Designing a minibinder against the Campylobacter copper chaperone PCu(A)C

The target is PCu(A)C, a copper chaperone from Campylobacter, and the binder is an 85-residue miniprotein.

Target sequence: MKKILSLCVLSSFILANEITINDPYVRQTPPNSKTTAFFMEIKNNSDKDVKLIKAQSSLSDTTEIHDHIMENGKKMMVQIPQITIKAHSSAILQPGGMHIMVLNLNQNITQDTKANLTLYFDDNSTIKLENINSKSIKK

Starting binder sequence: MLIEGNFIVEAKDRRRLRRIVRRVVEEIARRNPGMRYRLSGVEYFEDSGLPGIFAVIVAPRDVLREVESELSKDPDFIVNPAFLA

Predicted structure:
């Protein structure tokens, strides 16, 4: 009987994934571009604020977290140390806003490119995203 | 020291985007004789629906920052610089 009760308690701790990543993609760039970005929705289903503090990509050794902020009437891109995702809220990473920038690309990003991305959070959790699709550009 | 800057510049108006990007880059280049650059044609991003121009500029870091600053004066512009070692 104790074994069954222990299993029921452990089952009550079966996690909803507290952080959900929706619609991740990497931007296709022209040939020989040295940079790109990842975009996604980061949804926090938990009761606590969580911070994305680092990302690592299969596309380069150099990955940074960036935002666009208003300074003196200009919308300037800046590197930021983290993205805070409030409890029961989402952070939207999109063109013209927050994004994960990849620098020093050693390959072209085409419609066939698949990328891996690891997200590191301040609670020591990680999320590994595999085979992320690219989104195209058209002339 | 010369470094490479990769710029992705997007805006709603295709003709204004091309005109302003070309004007800003050409004017800064005239003041900086060692600056080299290449501008793409206008390309469309399916995620944002916006036209964009890719610019590759080789110049000192402060000159690349000037390009970013001048382009960012337009409230409709999304300017994404990346300065590469």
């Amino acid at each position: 009987m104790k074994k069954i009760l222990s299993l029921c308690v452990l089952s009550s701790f079966i996690l909803a994934n507290e952080i959900t990543i929706n619609d991740p993609y990497v931007r296709q760039t022209p040939p020989n571009s040295k940079t790109t970005a990842f975009f996604m929705e980061i949804k926090n289903n938990s009761d606590k604020d969580v911070k994305l503090i680092k990302a690592q990509s299969s596309l380069s050794d150099t990955t940074e977290i960036h935002d666009h902020i208003m300074e003196n009437g200009k919308k300037m891109m800046v590197q930021i140390p983290q993205i805070t995702i409030k409890a029961h809220s989402s952070a939207i990473l999109q063109p013209g806003g927050m994004h994960i920038m990849v620098l020093n690309l050693n390959q072209n990003i085409t419609q066939d490119t698949k990328a891996n991305l690891t997200l590191y959070f301040d609670d020591n959790s990680t999320i590994k995203l595999e085979n992320i699709n690219s989104k195209s550009i058209k002339k | 020291m010369l470094i490479e800057g990769n710029f992705i510049v997007e805006a709603k108006d295709r003709r204004r985007l091309r005109r302003i990007v070309r004007r800003v880059v050409e004017e800064i280049a005239r003041r900086n004789p060692g600056m080299r650059y290449r501008l793409s044609g206008v390309e469309y991003f399916e995620d944002s629906g916006l036209p964009g121009i890719f610019a590759v500029i080789v110049a000192p870091r402060d000159v690349l920052r000037e390009v970013e600053s001048e382009l960012s004066k337009d409230p409709d512009f999304i300017v994404n610089p990346a300065f590469l070692a």

The site spans strands and loops of the target. It includes Tyr25 and Arg27, the stretch from Thr29 to Thr35, His68 and the segment from Lys74 to Met77, and a tail around Ile137. All structures and outcomes here are computed predictions of the interface, not measurements. Each variant is built on the working design, the best so far, and compared with it. Changed residues always belong to the binder.

1. Tyrosine in place of Asn80, on the fourth strand, performs about as well in silico as the starting design. Asparagine hydrogen-bonds to target His68 and rests against Met77. The larger ring lies against target His68, Met77, His99 and Met101 and hydrogen-bonds to the Gly96 backbone. The added contact may only offset the lost bond to His68, and the change is set aside.

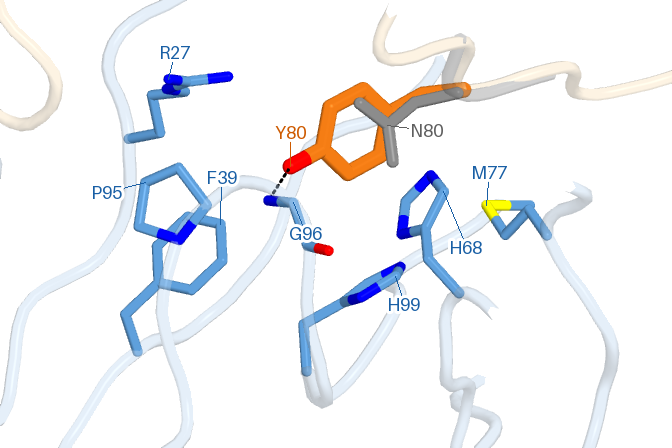
Tyrosine (orange) in place of binder Asn80 (gray), with target residues in blue, including His68, Met77, Gly96 and His99. The close-ups each come from a single predicted structure, whose polar contacts are dashed; only those that persist from model to model count as bonds in the text.

2. With lysine in place of Ala82, on the same strand, the variant underperforms in silico by a wide margin. Alanine sits against target Thr35, whereas the lysine variant cannot be placed reliably on the target. A long, charged side chain may not fit where a methyl group does.

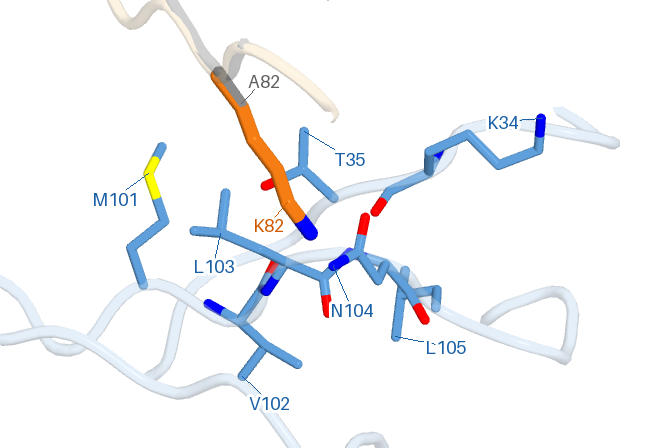
Lysine in place of binder Ala82, overlaid on the earlier pose near target Lys34, Thr35 and Leu103.

3. Serine in place of Ile78 and methionine in place of Asn80, both on the fourth strand, together underperform in silico. Isoleucine lies against target Gly96, which serine only grazes. Methionine touches target Met77, His99 and Met101 but gives up the His68 hydrogen bond, and binder Ser48 loses its bond to target Arg27. Either change could be responsible.

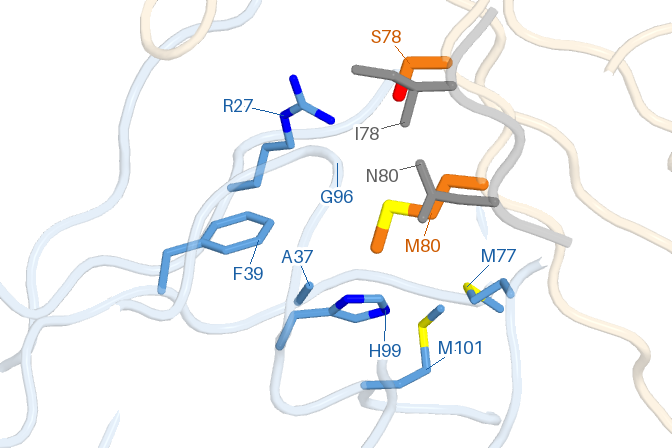
Serine in place of binder Ile78 and methionine in place of Asn80, near target Met77, Gly96, His99 and Met101.

4. The next variant has histidine in place of loop residue Phe45 and lysine in place of Glu68, on the second helix. It badly underperforms in silico. Phe45 normally nestles against target Arg27 and Ile137, and Glu68 against Met76, but the variant has no dependable binding pose. A more polar ring may suit Ile137 poorly, and a new positive charge may be unwelcome near the target's lysines.

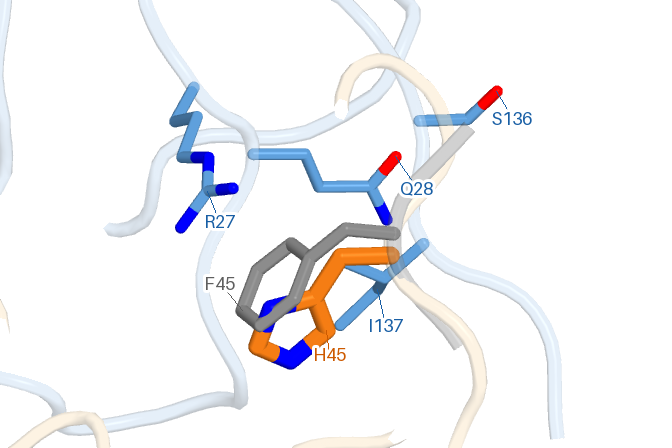
Histidine in place of binder Phe45, overlaid on the earlier pose near target Arg27 and Ile137.

5. Glutamate in place of Ile8, on the first strand, combined with leucine in place of Ala82, greatly underperforms in silico. The original residues brush target Arg27 and rest on Thr35, respectively, while the variant's placement is uncertain. As with lysine, extra bulk at position 82 may be the trouble, though the new charge at position 8 could also contribute.

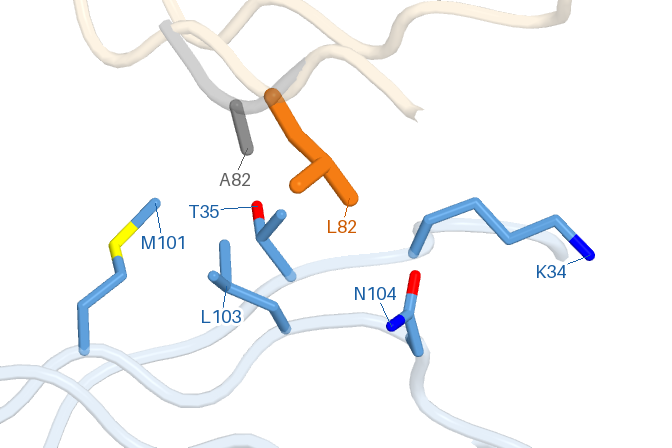
Leucine in place of binder Ala82, near target Lys34, Thr35 and Leu103.

6. Given phenylalanine in place of loop residue Asp47 and threonine in place of Lys73, on the second helix, the binder underperforms sharply in silico. Aspartate hydrogen-bonds to target Tyr25 and forms a salt bridge with Arg27, while Lys73 leans on target Lys74. No credible pose emerges for the variant. Phenylalanine can make neither polar interaction, a plausible cause that the paired change leaves unproven.

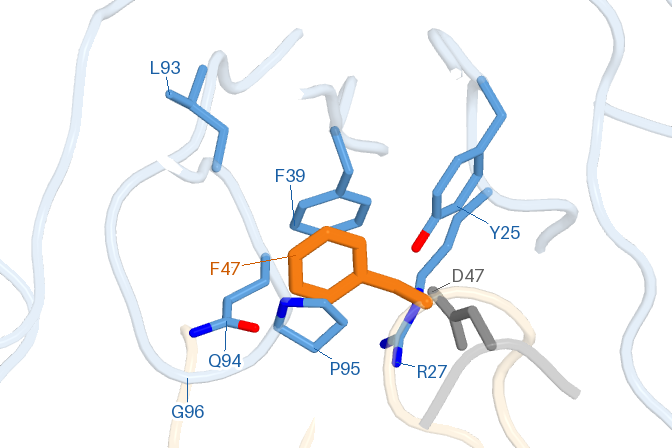
Phenylalanine in place of binder Asp47, overlaid on the earlier pose near target Tyr25, Arg27 and Pro95.

7. Leucine in place of loop residue Pro75, together with tyrosine in place of Asn80, outperforms the starting design in silico. Proline has no consistent partner, but leucine reaches target Met70 and Lys74. Tyrosine again trades the His68 hydrogen bond for broad packing and a bond to the Gly96 backbone. Since tyrosine alone is neutral, the gain probably comes from the change at 75 or from the pairing. Both enter the working design.

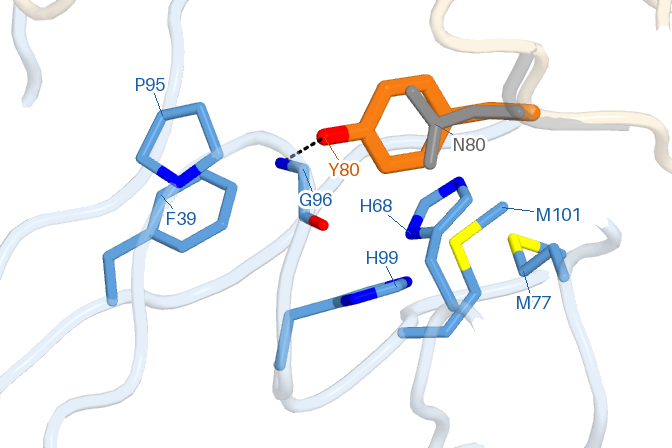
Tyrosine in place of binder Asn80, among target His68, Met77, Gly96, His99 and Met101.

8. A variant with aspartate in place of loop residue Glu43 and lysine in place of Arg65, on the second helix, outperforms the working design in silico. Both acids only skim the target tail from Ile137 to Lys139, and neither residue at 65 makes lasting contact. Elsewhere, binder Asp47 stops packing against target Arg27 but keeps the salt bridge. The contacts do not explain the gain, and both changes are carried forward.

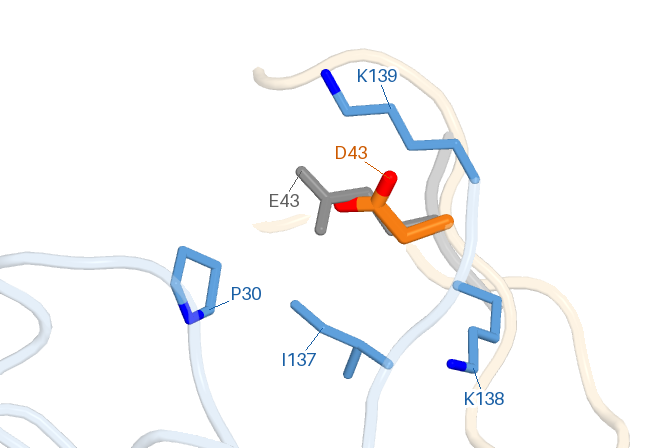
Aspartate in place of binder Glu43, near target Pro30, Ile137, Lys138 and Lys139.

9. Histidine in place of Ile8 and tyrosine in place of Glu68 leave performance in silico essentially unchanged. Where isoleucine makes only glancing contact, histidine meets target Pro30 and hydrogen-bonds to Ser33. Tyrosine keeps the contact with target Met76 and adds a bond to the Met77 backbone. Losses elsewhere, including binder Asn6's packing on target Lys34, may cancel these additions. Neither change is kept.

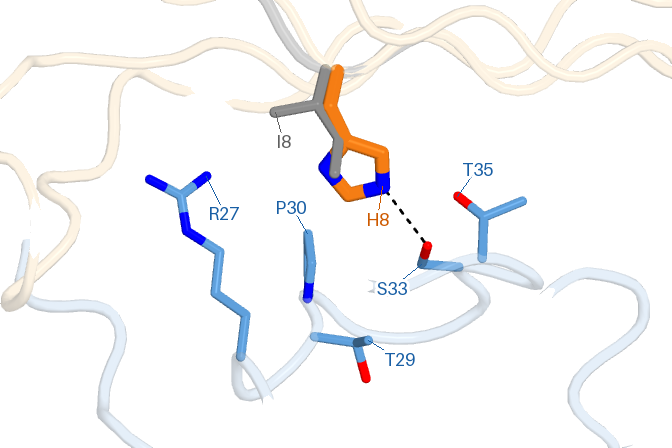
Histidine in place of binder Ile8, near target Thr29, Pro30 and Ser33.

10. With methionine in place of loop residue Glu46 and threonine in place of Val79, on the fourth strand, the variant severely underperforms in silico. Glu46 lies against target Lys135 and Ser136, bonding to the Ser136 backbone through both its side chain and its main chain. The Val79 backbone bonds to target His68. The variant yields no trustworthy pose. Methionine cannot replace the carboxylate's hydrogen bond, which may matter, but threonine's share is unknown.

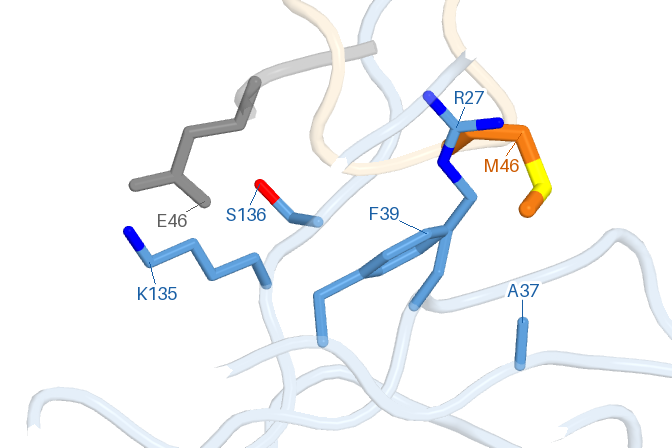
Methionine in place of binder Glu46, overlaid on the earlier pose near target Arg27, Lys135 and Ser136.

11. Proline in place of Asp47, paired with glutamate in place of Lys73, underperforms heavily in silico. The original residues engage target Tyr25, Arg27 and Lys74, but the variant's position on the target is unresolved. Like phenylalanine, proline removes the carboxylate, and it also constrains the loop. Both of these variants alter Lys73 too, so the cause remains ambiguous.

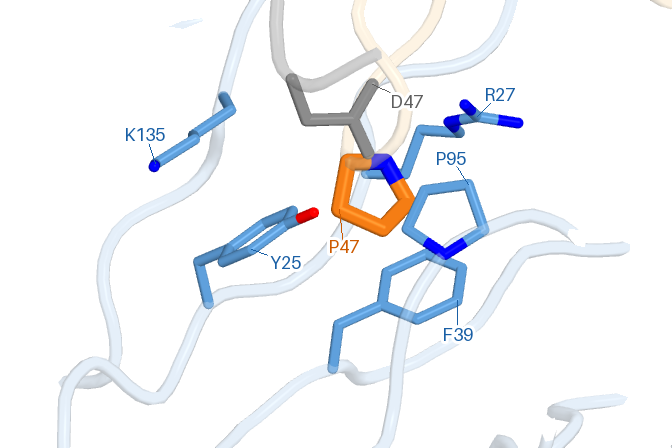
Proline in place of binder Asp47, overlaid on the earlier pose near target Tyr25, Arg27 and Pro95.

12. Aspartate in place of Ser69, on the second helix, and leucine in place of loop residue Phe77 roughly match the working design in silico. Serine's hydrogen bond to target Lys74 becomes a salt bridge, and leucine grazes target Lys75 much as phenylalanine does. Water competes strongly for surface charges, which may explain why the salt bridge brings no evident benefit. The working design stays as it is.

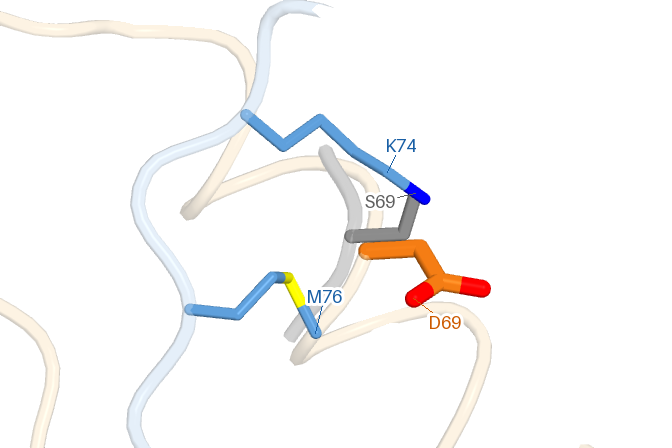
Aspartate in place of binder Ser69, near target Lys74 and Met76.

13. Glutamine in place of Asn6, on the first strand, outperforms the working design in silico. Asparagine touches target Lys34 and bonds to its backbone. Glutamine keeps those contacts, adds a bond to the Asn32 backbone and lies against Ser33, probably because the extra methylene lets the same amide reach farther. Binder Ile8, Val42 and Asp47 also gain contact with target Pro30, Ile137 and Pro95, respectively, while Ala82 leaves Thr35. The change is kept.

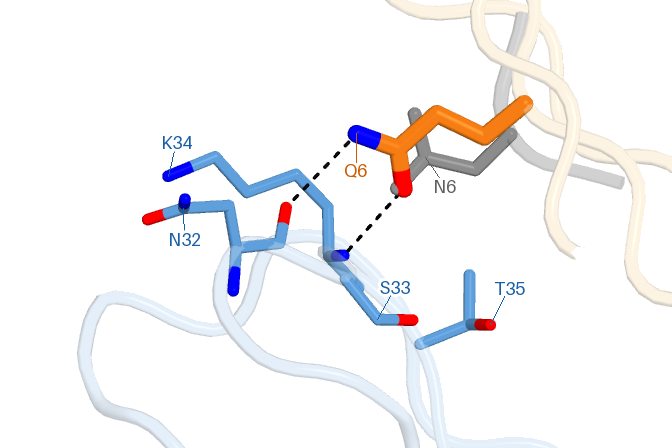
Glutamine in place of binder Asn6, beside target Asn32, Ser33 and Lys34.

14. With alanine in place of Phe45, the binder underperforms in silico. The ring's packing against target Arg27 and Ile137 gives way to a faint touch on Ser136. Binder Tyr44 and Glu46 also lose their main-chain hydrogen bonds to target Lys138 and Ser136. The ring therefore seems both to supply nonpolar contact and to hold its loop against the target's tail.

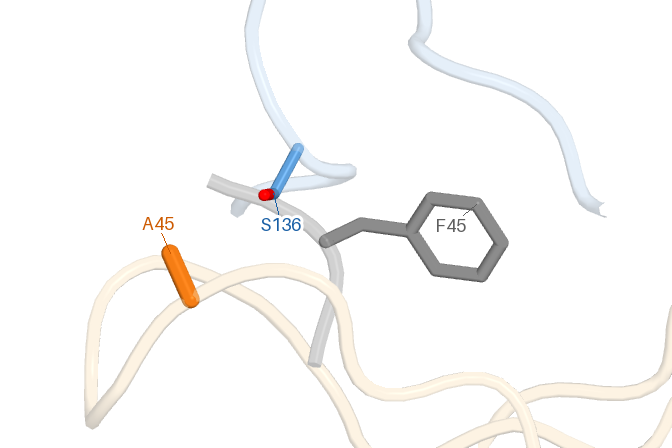
Alanine in place of binder Phe45, near target Ser136, with the earlier binder overlaid on the new pose.

15. Leucine in place of Asp47, along with histidine in place of Phe54 on the third strand, underperforms in silico by a large margin. Leucine retains none of aspartate's contacts with target Tyr25, Arg27 and Pro95, and the loop's main-chain bonds to the tail disappear. Histidine meets target Pro30 and Ser33 just as phenylalanine does. This points toward the missing carboxylate, although no variant changes Asp47 alone.

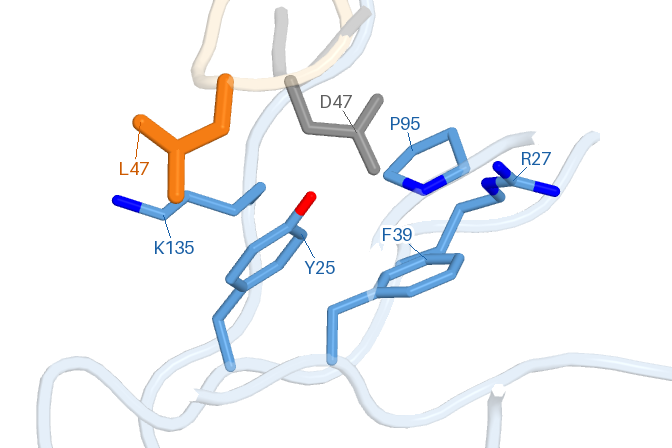
Leucine in place of binder Asp47, near target Tyr25, Arg27 and Pro95.

16. Glutamine in place of Leu75 is on a par with the working design in silico. It still touches target Met70 but no longer Lys74, and binder Ile8 loses contact with target Pro30. Reaching Met70, which proline fails to do, may count for more here than being strictly nonpolar. Leucine stays.

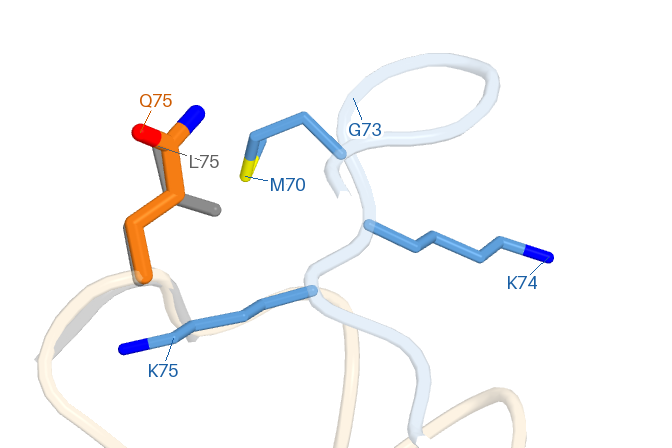
Glutamine in place of binder Leu75, near target Met70 and Lys74.

17. Tryptophan in place of Glu68 makes little difference in silico. Both side chains rest on target Met76, and binder Tyr44 gains a contact with target Lys139. As in the tyrosine variant, there seems to be room for a ring but no clear reward. Glutamate is retained.

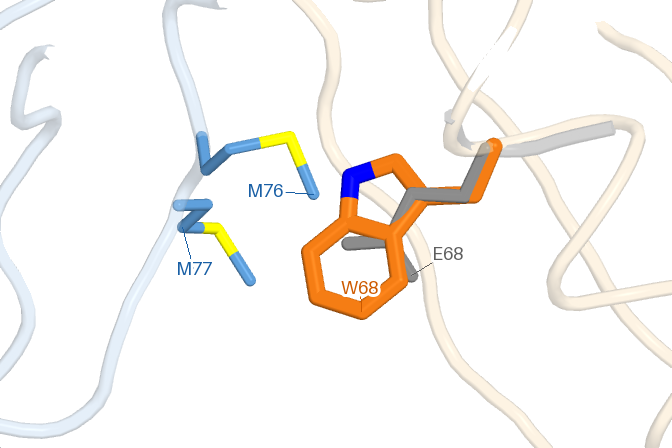
Tryptophan in place of binder Glu68, beside target Met76 and Met77.

18. Leucine in place of Pro81, on the fourth strand, greatly underperforms in silico. Proline sits against target Met77, but leucine finds no stable contact. The binder shifts, and its contacts with target Pro30, Ile137 and Lys135 suffer. Proline's compact, rigid ring may help set the orientation of the whole interface.

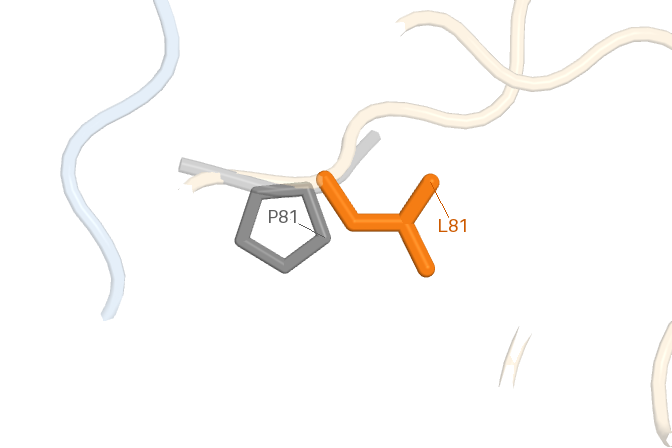
Leucine in place of binder Pro81, with no target residues drawn.

The best design overall is variant 13, which far outperforms the start in silico and has a confidently predicted interface. It carries glutamine in place of Asn6, aspartate in place of Glu43, lysine in place of Arg65, leucine in place of Pro75 and tyrosine in place of Asn80.

Final binder sequence: MLIEGQFIVEAKDRRRLRRIVRRVVEEIARRNPGMRYRLSGVDYFEDSGLPGIFAVIVAPRDVLKEVESELSKDLDFIVYPAFLA

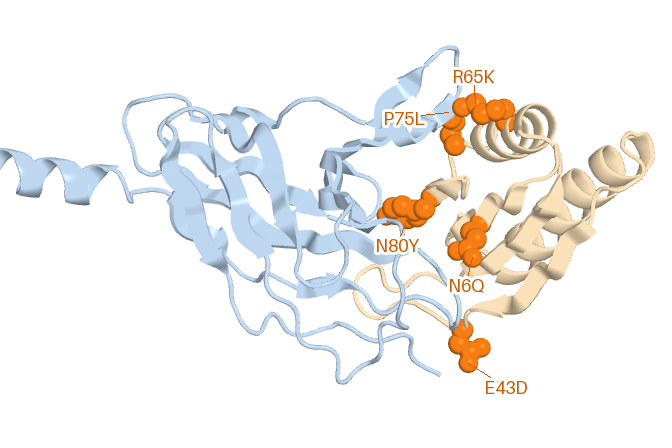
The final complex, with the target in pale blue, the binder in pale orange and the side chains that differ from the start as orange spheres.

For this target, the predictions favor a binder loop that lies along the tail and beside Arg27. That means a nonpolar ring at binder position 45 against target Arg27 and Ile137, and probably acids at 46, for the Ser136 backbone, and at 47, for Tyr25 and Arg27. They also favor glutamine at 6, bonding to the backbone of target Asn32 and Lys34, and proline at 81 against target Met77. Tyrosine at 80, beside target His68 and His99, is favored in combination with leucine or glutamine at 75 reaching Met70.

The predictions argue against shrinking Phe45, replacing Pro81 with leucine or putting lysine at 82. Paired changes also cast doubt on leucine at 82, on nonpolar residues at 46 and 47, and on giving up Ile78 or Lys73. Rings at 68 and an acid at 69 appear tolerated, but bring no clear gain in predicted binding.